Editing a minibinder against a Streptomyces primase/polymerase protein

The starting design was a 65-residue minibinder that rested its strands and first helix against a Streptomyces DNA primase/polymerase bifunctional N-terminal domain-containing protein, possibly represented here by a single domain. All structures and binding outcomes were computed, and none was measured.

Target sequence: MTPDSYVLPRPERERRAAAYEWLLTAAPDRQTAISEWRSPGVALLTAGVEWDAVRVPYDVLHPGFDRATTLQELVQRLGELKVGGSAFCDPYRPFMYLLVPPRTDKDWPRDLASARVECLGGTQPYVHHVGVPRLESVAPPGPFWLTPPDVIPQRHADPEHLYTLLHALLHAAPQQQADTPQVIA

Starting binder sequence: MLSFDELEEKLLKIAKKIAKERGADVDGPIFPYGKDTFWFIFHNEEKKSLIVSFVNGKLKSIKVY

A model of the two together, with the target as the first chain:
Amino acid sequence: MTPDSYVLPRPERERRAAAYEWLLTAAPDRQTAISEWRSPGVALLTAGVEWDAVRVPYDVLHPGFDRATTLQELVQRLGELKVGGSAFCDPYRPFMYLLVPPRTDKDWPRDLASARVECLGGTQPYVHHVGVPRLESVAPPGPFWLTPPDVIPQRHADPEHLYTLLHALLHAAPQQQADTPQVIA
Amino acid sequence: MLSFDELEEKLLKIAKKIAKERGADVDGPIFPYGKDTFWFIFHNEEKKSLIVSFVNGKLKSIKVY
Repeated sequence: MTPDSYVLPRPERERRAAAYEWLLTAAPDRQTAISEWRSPGVALLTAGVEWDAVRVPYDVLHPGFDRATTLQELVQRLGELKVGGSAFCDPYRPFMYLLVPPRTDKDWPRDLASARVECLGGTQPYVHHVGVPRLESVAPPGPFWLTPPDVIPQRHADPEHLYTLLHALLHAAPQQQADTPQVIA
Repeated sequence: MLSFDELEEKLLKIAKKIAKERGADVDGPIFPYGKDTFWFIFHNEEKKSLIVSFVNGKLKSIKVY
């Protein structure tokens, strides 16, 4: 018994094809990327060409998030935070990757790096490569898209909004002030 | 039975040896993708990338970009 073949309606096929062409612009080698999407389902693409990726640990998005956090919880949280743009997840580390314009890494502040929030781009010191799941991967197992670029109108999140949000999430936790007593009346 | 983290650490050691032998000894970000698939990325001084990939704990490919 073979699985049924999937044929998307024509407008969805055209949007998917356009999104794949956009992603393939970032492929070091087009045929290699297509082969990698067939097996193992993730293609290595070059950041800094059409997008940078802001990599965010799940527990920065919400302190209770971990490897057991569901797709539905991630989608709900992203909506609560009003983060636009395309996003995919690695559920094993776990991380979310949020796509932002290329060259965002040039001006991305590095103060969040201690929390493992990093902007992966293509400027100095080196060009990052990011494993990007095939567009059909929209659920576990494996890496998967939360907001695939073939179904949303704006593929990039706003990097200033995203930085401000992540900074606020990380600095909501109490921090001990050295040598300064805190007296709250 | 190795945990995901123990497997990753074991495979990273192997990948680092491979990368060093090929002159790619500047560590880049590590992007293990999938439960059974790991890609370890290394850079050389010319900023070319060496990608060492494992599937089910076995070396699958070594690619240069």

On the binder's helix, F4 lay against target Y92 and R93, while D5 and E8 formed salt bridges with target R67 and R93, respectively. On its strands, W39 met target E36, A43 and L44, I41 and S49 met target H129, and I51 and Y65 covered target L44. Each round edited the best design so far, called the parent.

Round 1. F31H replaced a phenylalanine on the binder's first strand that rested against target Y97. Predicted binding was essentially unchanged, and the parent stayed. The histidine only grazed target R93, which suggested that the aromatic contact with Y97 had contributed little.

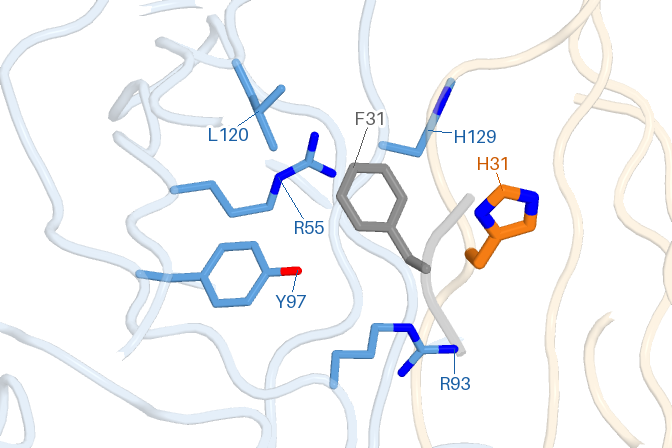
F31H near target R93, Y97 and H129, with the old side chain in gray, the new one in orange and target residues in blue. Dashes in these pictures mark polar contacts in a single prediction; some don't hold up in repeat predictions, and the text doesn't count them.

Round 2. P29Q/F31T changed two first-strand residues that touched target H128 and Y97, respectively. The pair was predicted to boost binding and became the parent. Q29 lay against target Y126, and T31 hydrogen-bonded to the backbone of target G131. Threonine generally suits a strand and proline often does not, so either edit could have helped.

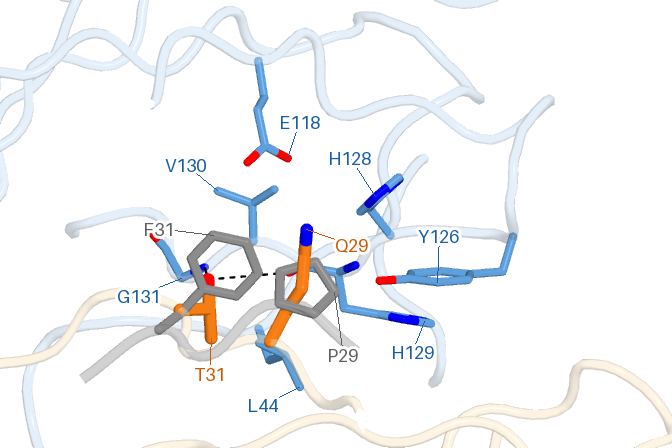
P29Q/F31T with target Y126, H128, H129 and G131.

Round 3. D5Y/P32I replaced the helix aspartate paired with target R67 and a loop proline that now sat against target D90, Y97 and G131. The combination was computed to be unfavorable and was dropped. Y5 only brushed target R67 and R93, I32 met target Y92 and R93, and binder T31 lost its bond to G131. The missing charge pair, the altered loop or both may have been responsible.

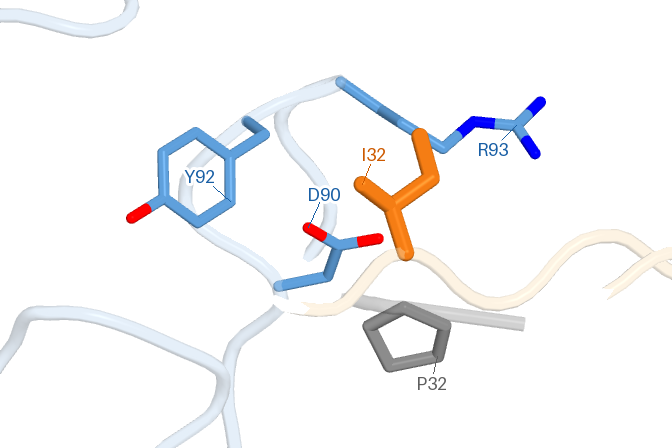
P32I near target D90, Y92 and R93, with the old binder overlaid on the new pose.

Round 4. H43W/K63R altered the second and fourth strands. H43 had touched target Y126 and hydrogen-bonded to the V127 backbone, while K63 had scarcely reached target T32 and E36. The edits were computed to be favorable and were carried forward. W43 kept both contacts and added target H128, R63 formed a salt bridge with E36, and binder Y65 reached target H129. A broader ring and a longer cation plausibly fitted better, though their contributions were not separated.

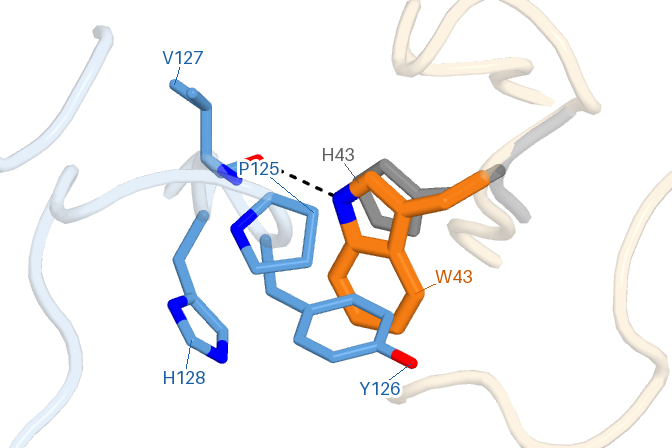
H43W beside target P125, Y126, V127 and H128.

Round 5. V26K put a charge on a loop position with no lasting target contact. The computed effect was neutral, so the parent was retained. K26 just reached target Y126, while binder P32 traded target D90, Y97 and G131 for R93. The lysine probably sat too far toward the rim to add much.

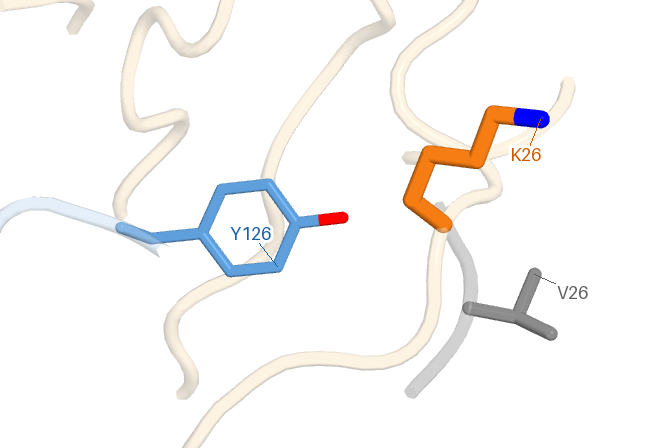
V26K with target Y126.

Round 6. T31H replaced the first-strand threonine, which in this parent hydrogen-bonded to the backbone of target H129 and G131. Predicted binding held level, and threonine remained. H31 kept only the H129 bond, while binder I41 and W43 gained contacts with target L44 and V127, respectively. The G131 bond appeared dispensable or easily offset, a caution against crediting round 2 to threonine alone.

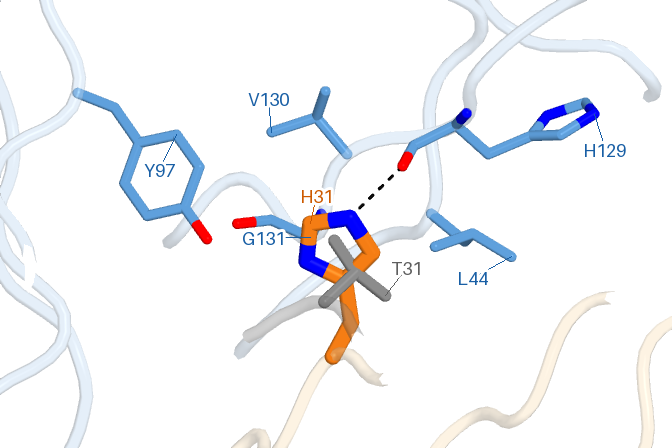
T31H among target Y97, H129, V130 and G131.

Round 7. S49E/R63T changed a third-strand serine, hydrogen-bonded to target H129 and the V127 backbone, along with the arginine paired with target E36. The edits were predicted to diminish binding sharply and were discarded. E49 held H129 but lost V127, T63 made no stable contact, and binder I41 came away from H129. Losing the salt bridge was a likely cost, as was fitting a larger, charged residue into the serine's place.

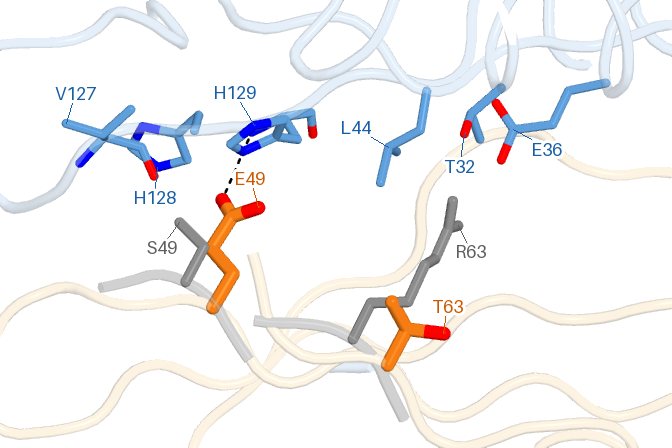
S49E/R63T with target E36, V127 and H129.

Round 8. E8R/K47R reversed the helix charge paired with target R93 and replaced a third-strand lysine lying against target P125. Modelled binding hardly moved, and neither edit was kept. R8 sat near the like charge of target R67, R47 lost steady contact, and binder V26 gained contact with target Y126. The E8 salt bridge therefore seemed less important than it looked, unless other changes masked its loss.

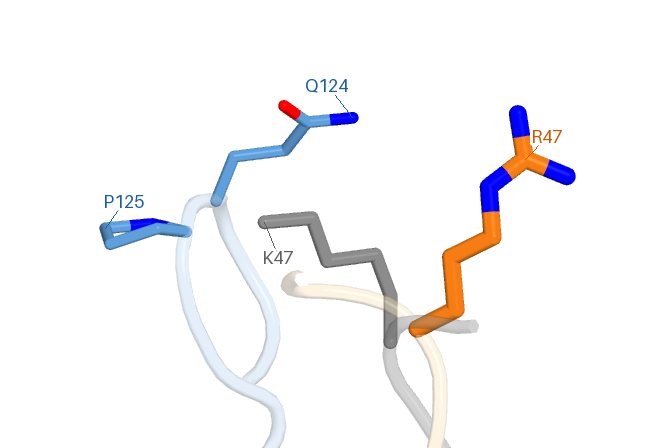
K47R beside target Q124 and P125.

Round 9. D5G/K47S shortened the two binder residues that met target R67 and P125. This was computed to be unfavorable, leaving the parent in place. G5 had no lasting contact, and S47 only skimmed target Q124 and P125. As in round 3, the lost R67 salt bridge was a candidate cause, and glycine may also have loosened the helix.

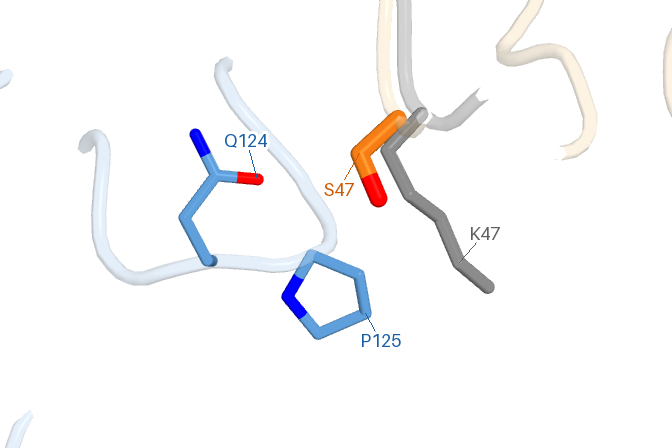
K47S beside target Q124 and P125.

Round 10. E8Q/I41K neutralized the partner of target R93 and replaced a second-strand isoleucine resting on target H129. The pair was predicted to diminish binding and was set aside. Q8 hydrogen-bonded to R93, and K41 to H129 and the target V127 backbone, but binder T31 lost its bond to target G131. Since position 8 had tolerated charge reversal, suspicion fell on the lysine, whose new bonds may not have repaid the cost of partly burying a charge.

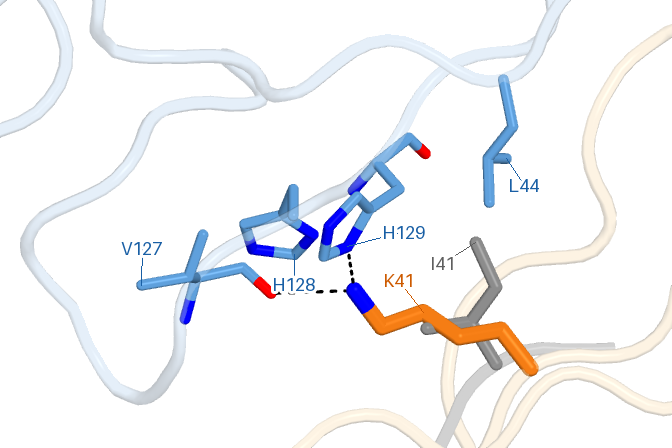
I41K with target L44, V127, H128 and H129.

Round 11. K47I/R63Q removed two positive strand residues that contacted target P125 and E36, respectively. The result was computed to be strongly unfavorable, and the parent stood. Neither new side chain held a target contact, and binder W39 and Y65 lost target G131 and H129, respectively. The P125 contact had vanished without evident cost in round 8, making the E36 salt bridge the likelier explanation.

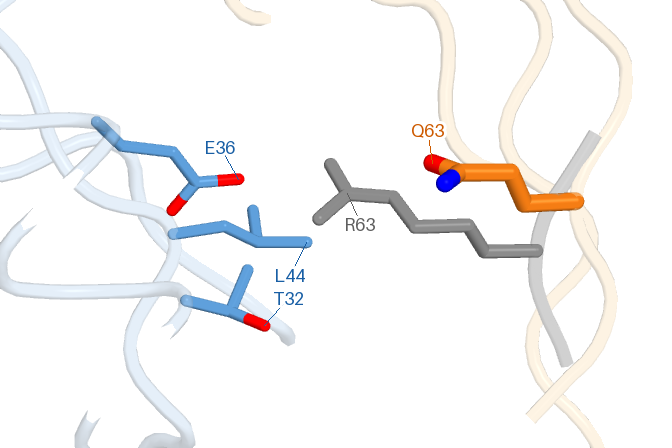
R63Q near target T32, E36 and L44.

Round 12. Y33F/W43T edited a loop tyrosine lying on target P40 and V42, and the tryptophan spanning target Y126 to H128. Binding was predicted to diminish greatly, so both edits were dropped. F33 preserved the tyrosine's contacts, whereas T43 kept only Y126, and binder T31 and P32 both lost target G131. This pointed toward the missing tryptophan ring, although a role for the tyrosine hydroxyl could not be excluded.

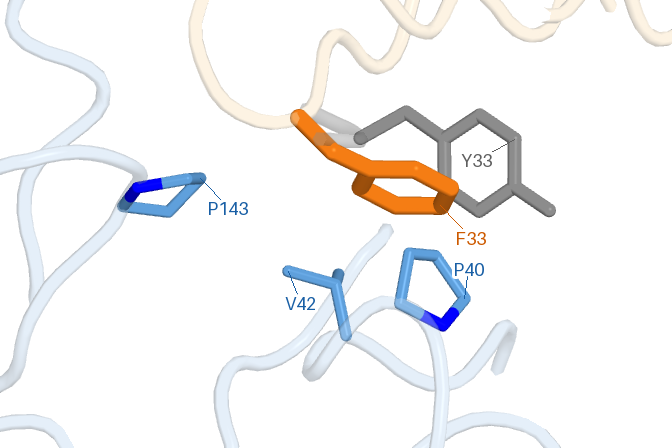
Y33F with target P40, V42 and P143.

Round 13. D25P/I41L changed a loop aspartate that grazed target Y126 and the isoleucine against target H129. The pair was computed to be neutral and was not adopted. P25 had no steady contact, L41 leaned on target H128, and binder V26 met Y126. Together with round 10, this suggested that position 41 accepted another aliphatic side chain more readily than a charged one.

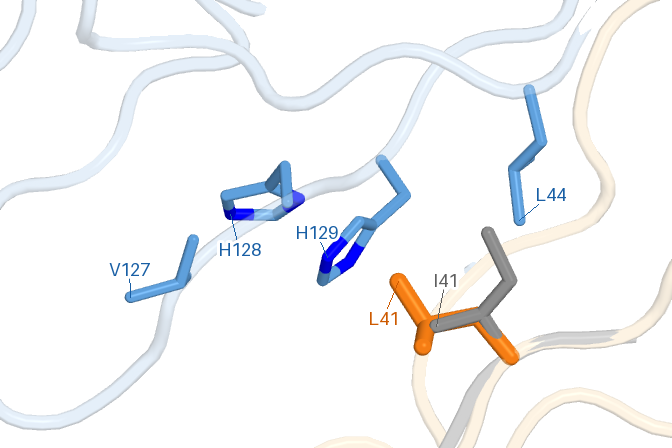
I41L with target L44, V127, H128 and H129.

Round 14. T37M replaced a second-strand threonine that only just reached target P40. This single edit was predicted to boost binding substantially and gave the new parent. M37 settled against P40. The long, flexible, nonpolar side chain probably closed a gap over the proline ring that threonine was too short to fill.

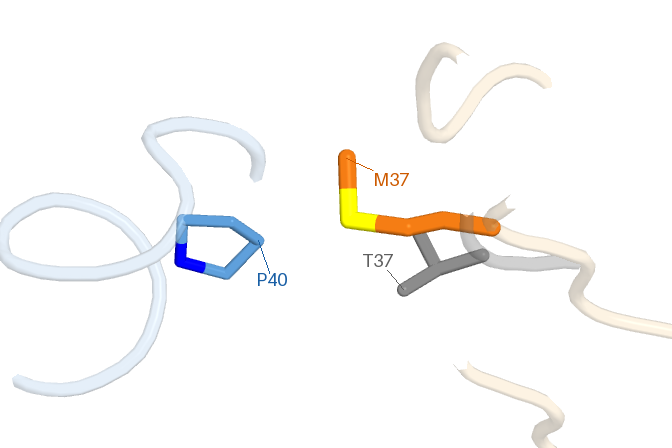
T37M beside target P40.

Round 15. W39F/W43R replaced both second-strand tryptophans. W39 had covered target E36, V42, A43, L44 and G131, and W43 had engaged target Y126, V127 and H128. The edits were computed to be highly unfavorable and were rejected. F39 retained only L44 and G131, R43 retained only Y126, and binder Y33 lost target P40. Neither replacement seemed able to cover the surface that tryptophan had, though the cost could not be divided between them.

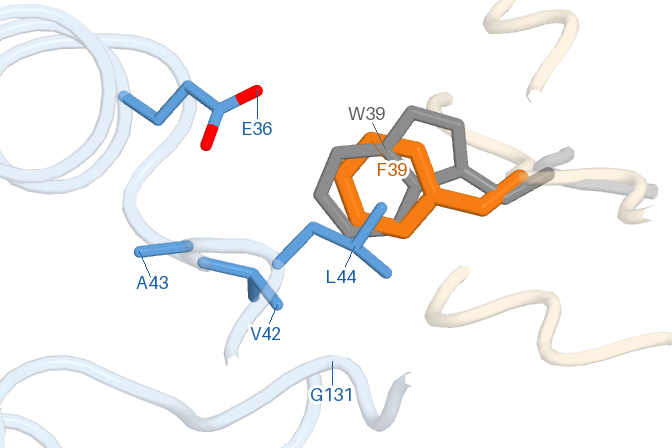
W39F among target E36, V42, A43, L44 and G131.

The best design came from round 14 and carried P29Q/F31T/T37M/H43W/K63R. Its predicted binding was far better than that of the start, and its interface was modelled with confidence.

Final binder sequence: MLSFDELEEKLLKIAKKIAKERGADVDGQITPYGKDMFWFIFWNEEKKSLIVSFVNGKLKSIRVY

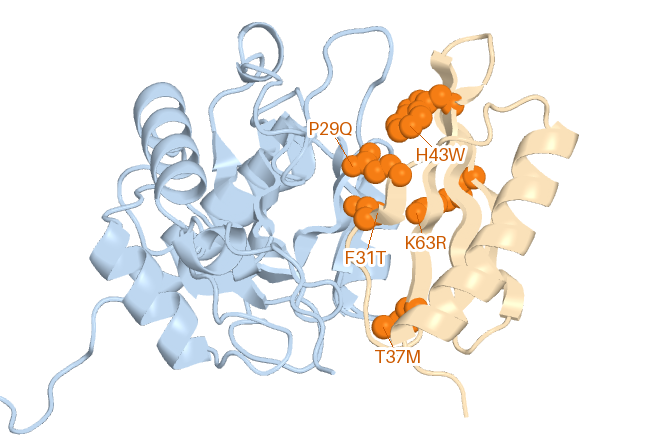
The whole final complex, with the target in pale blue, the binder in pale orange and side chains that differ from the start as orange spheres.

Against this target, the predictions favored a second strand bearing large, mostly nonpolar side chains: M37 on target P40, W39 across target V42 to L44, and W43 along target Y126 to H128. They also favored R63 opposite target E36 and, more tentatively, D5 opposite target R67, with an aliphatic residue at binder position 41 and a small polar one at 49 near target H129. Only the benefit of M37 was isolated, and the other preferences were inferred from paired edits.

Binder Q29 and T31 were favored together, although histidine served about as well at 31. Binder positions 8, 25, 26 and 47 each tolerated a change. The designs to avoid, by these predictions, were those that gave up the tryptophans, removed the salt bridges to target E36 or R67, or placed a charge at binder position 41 or 49.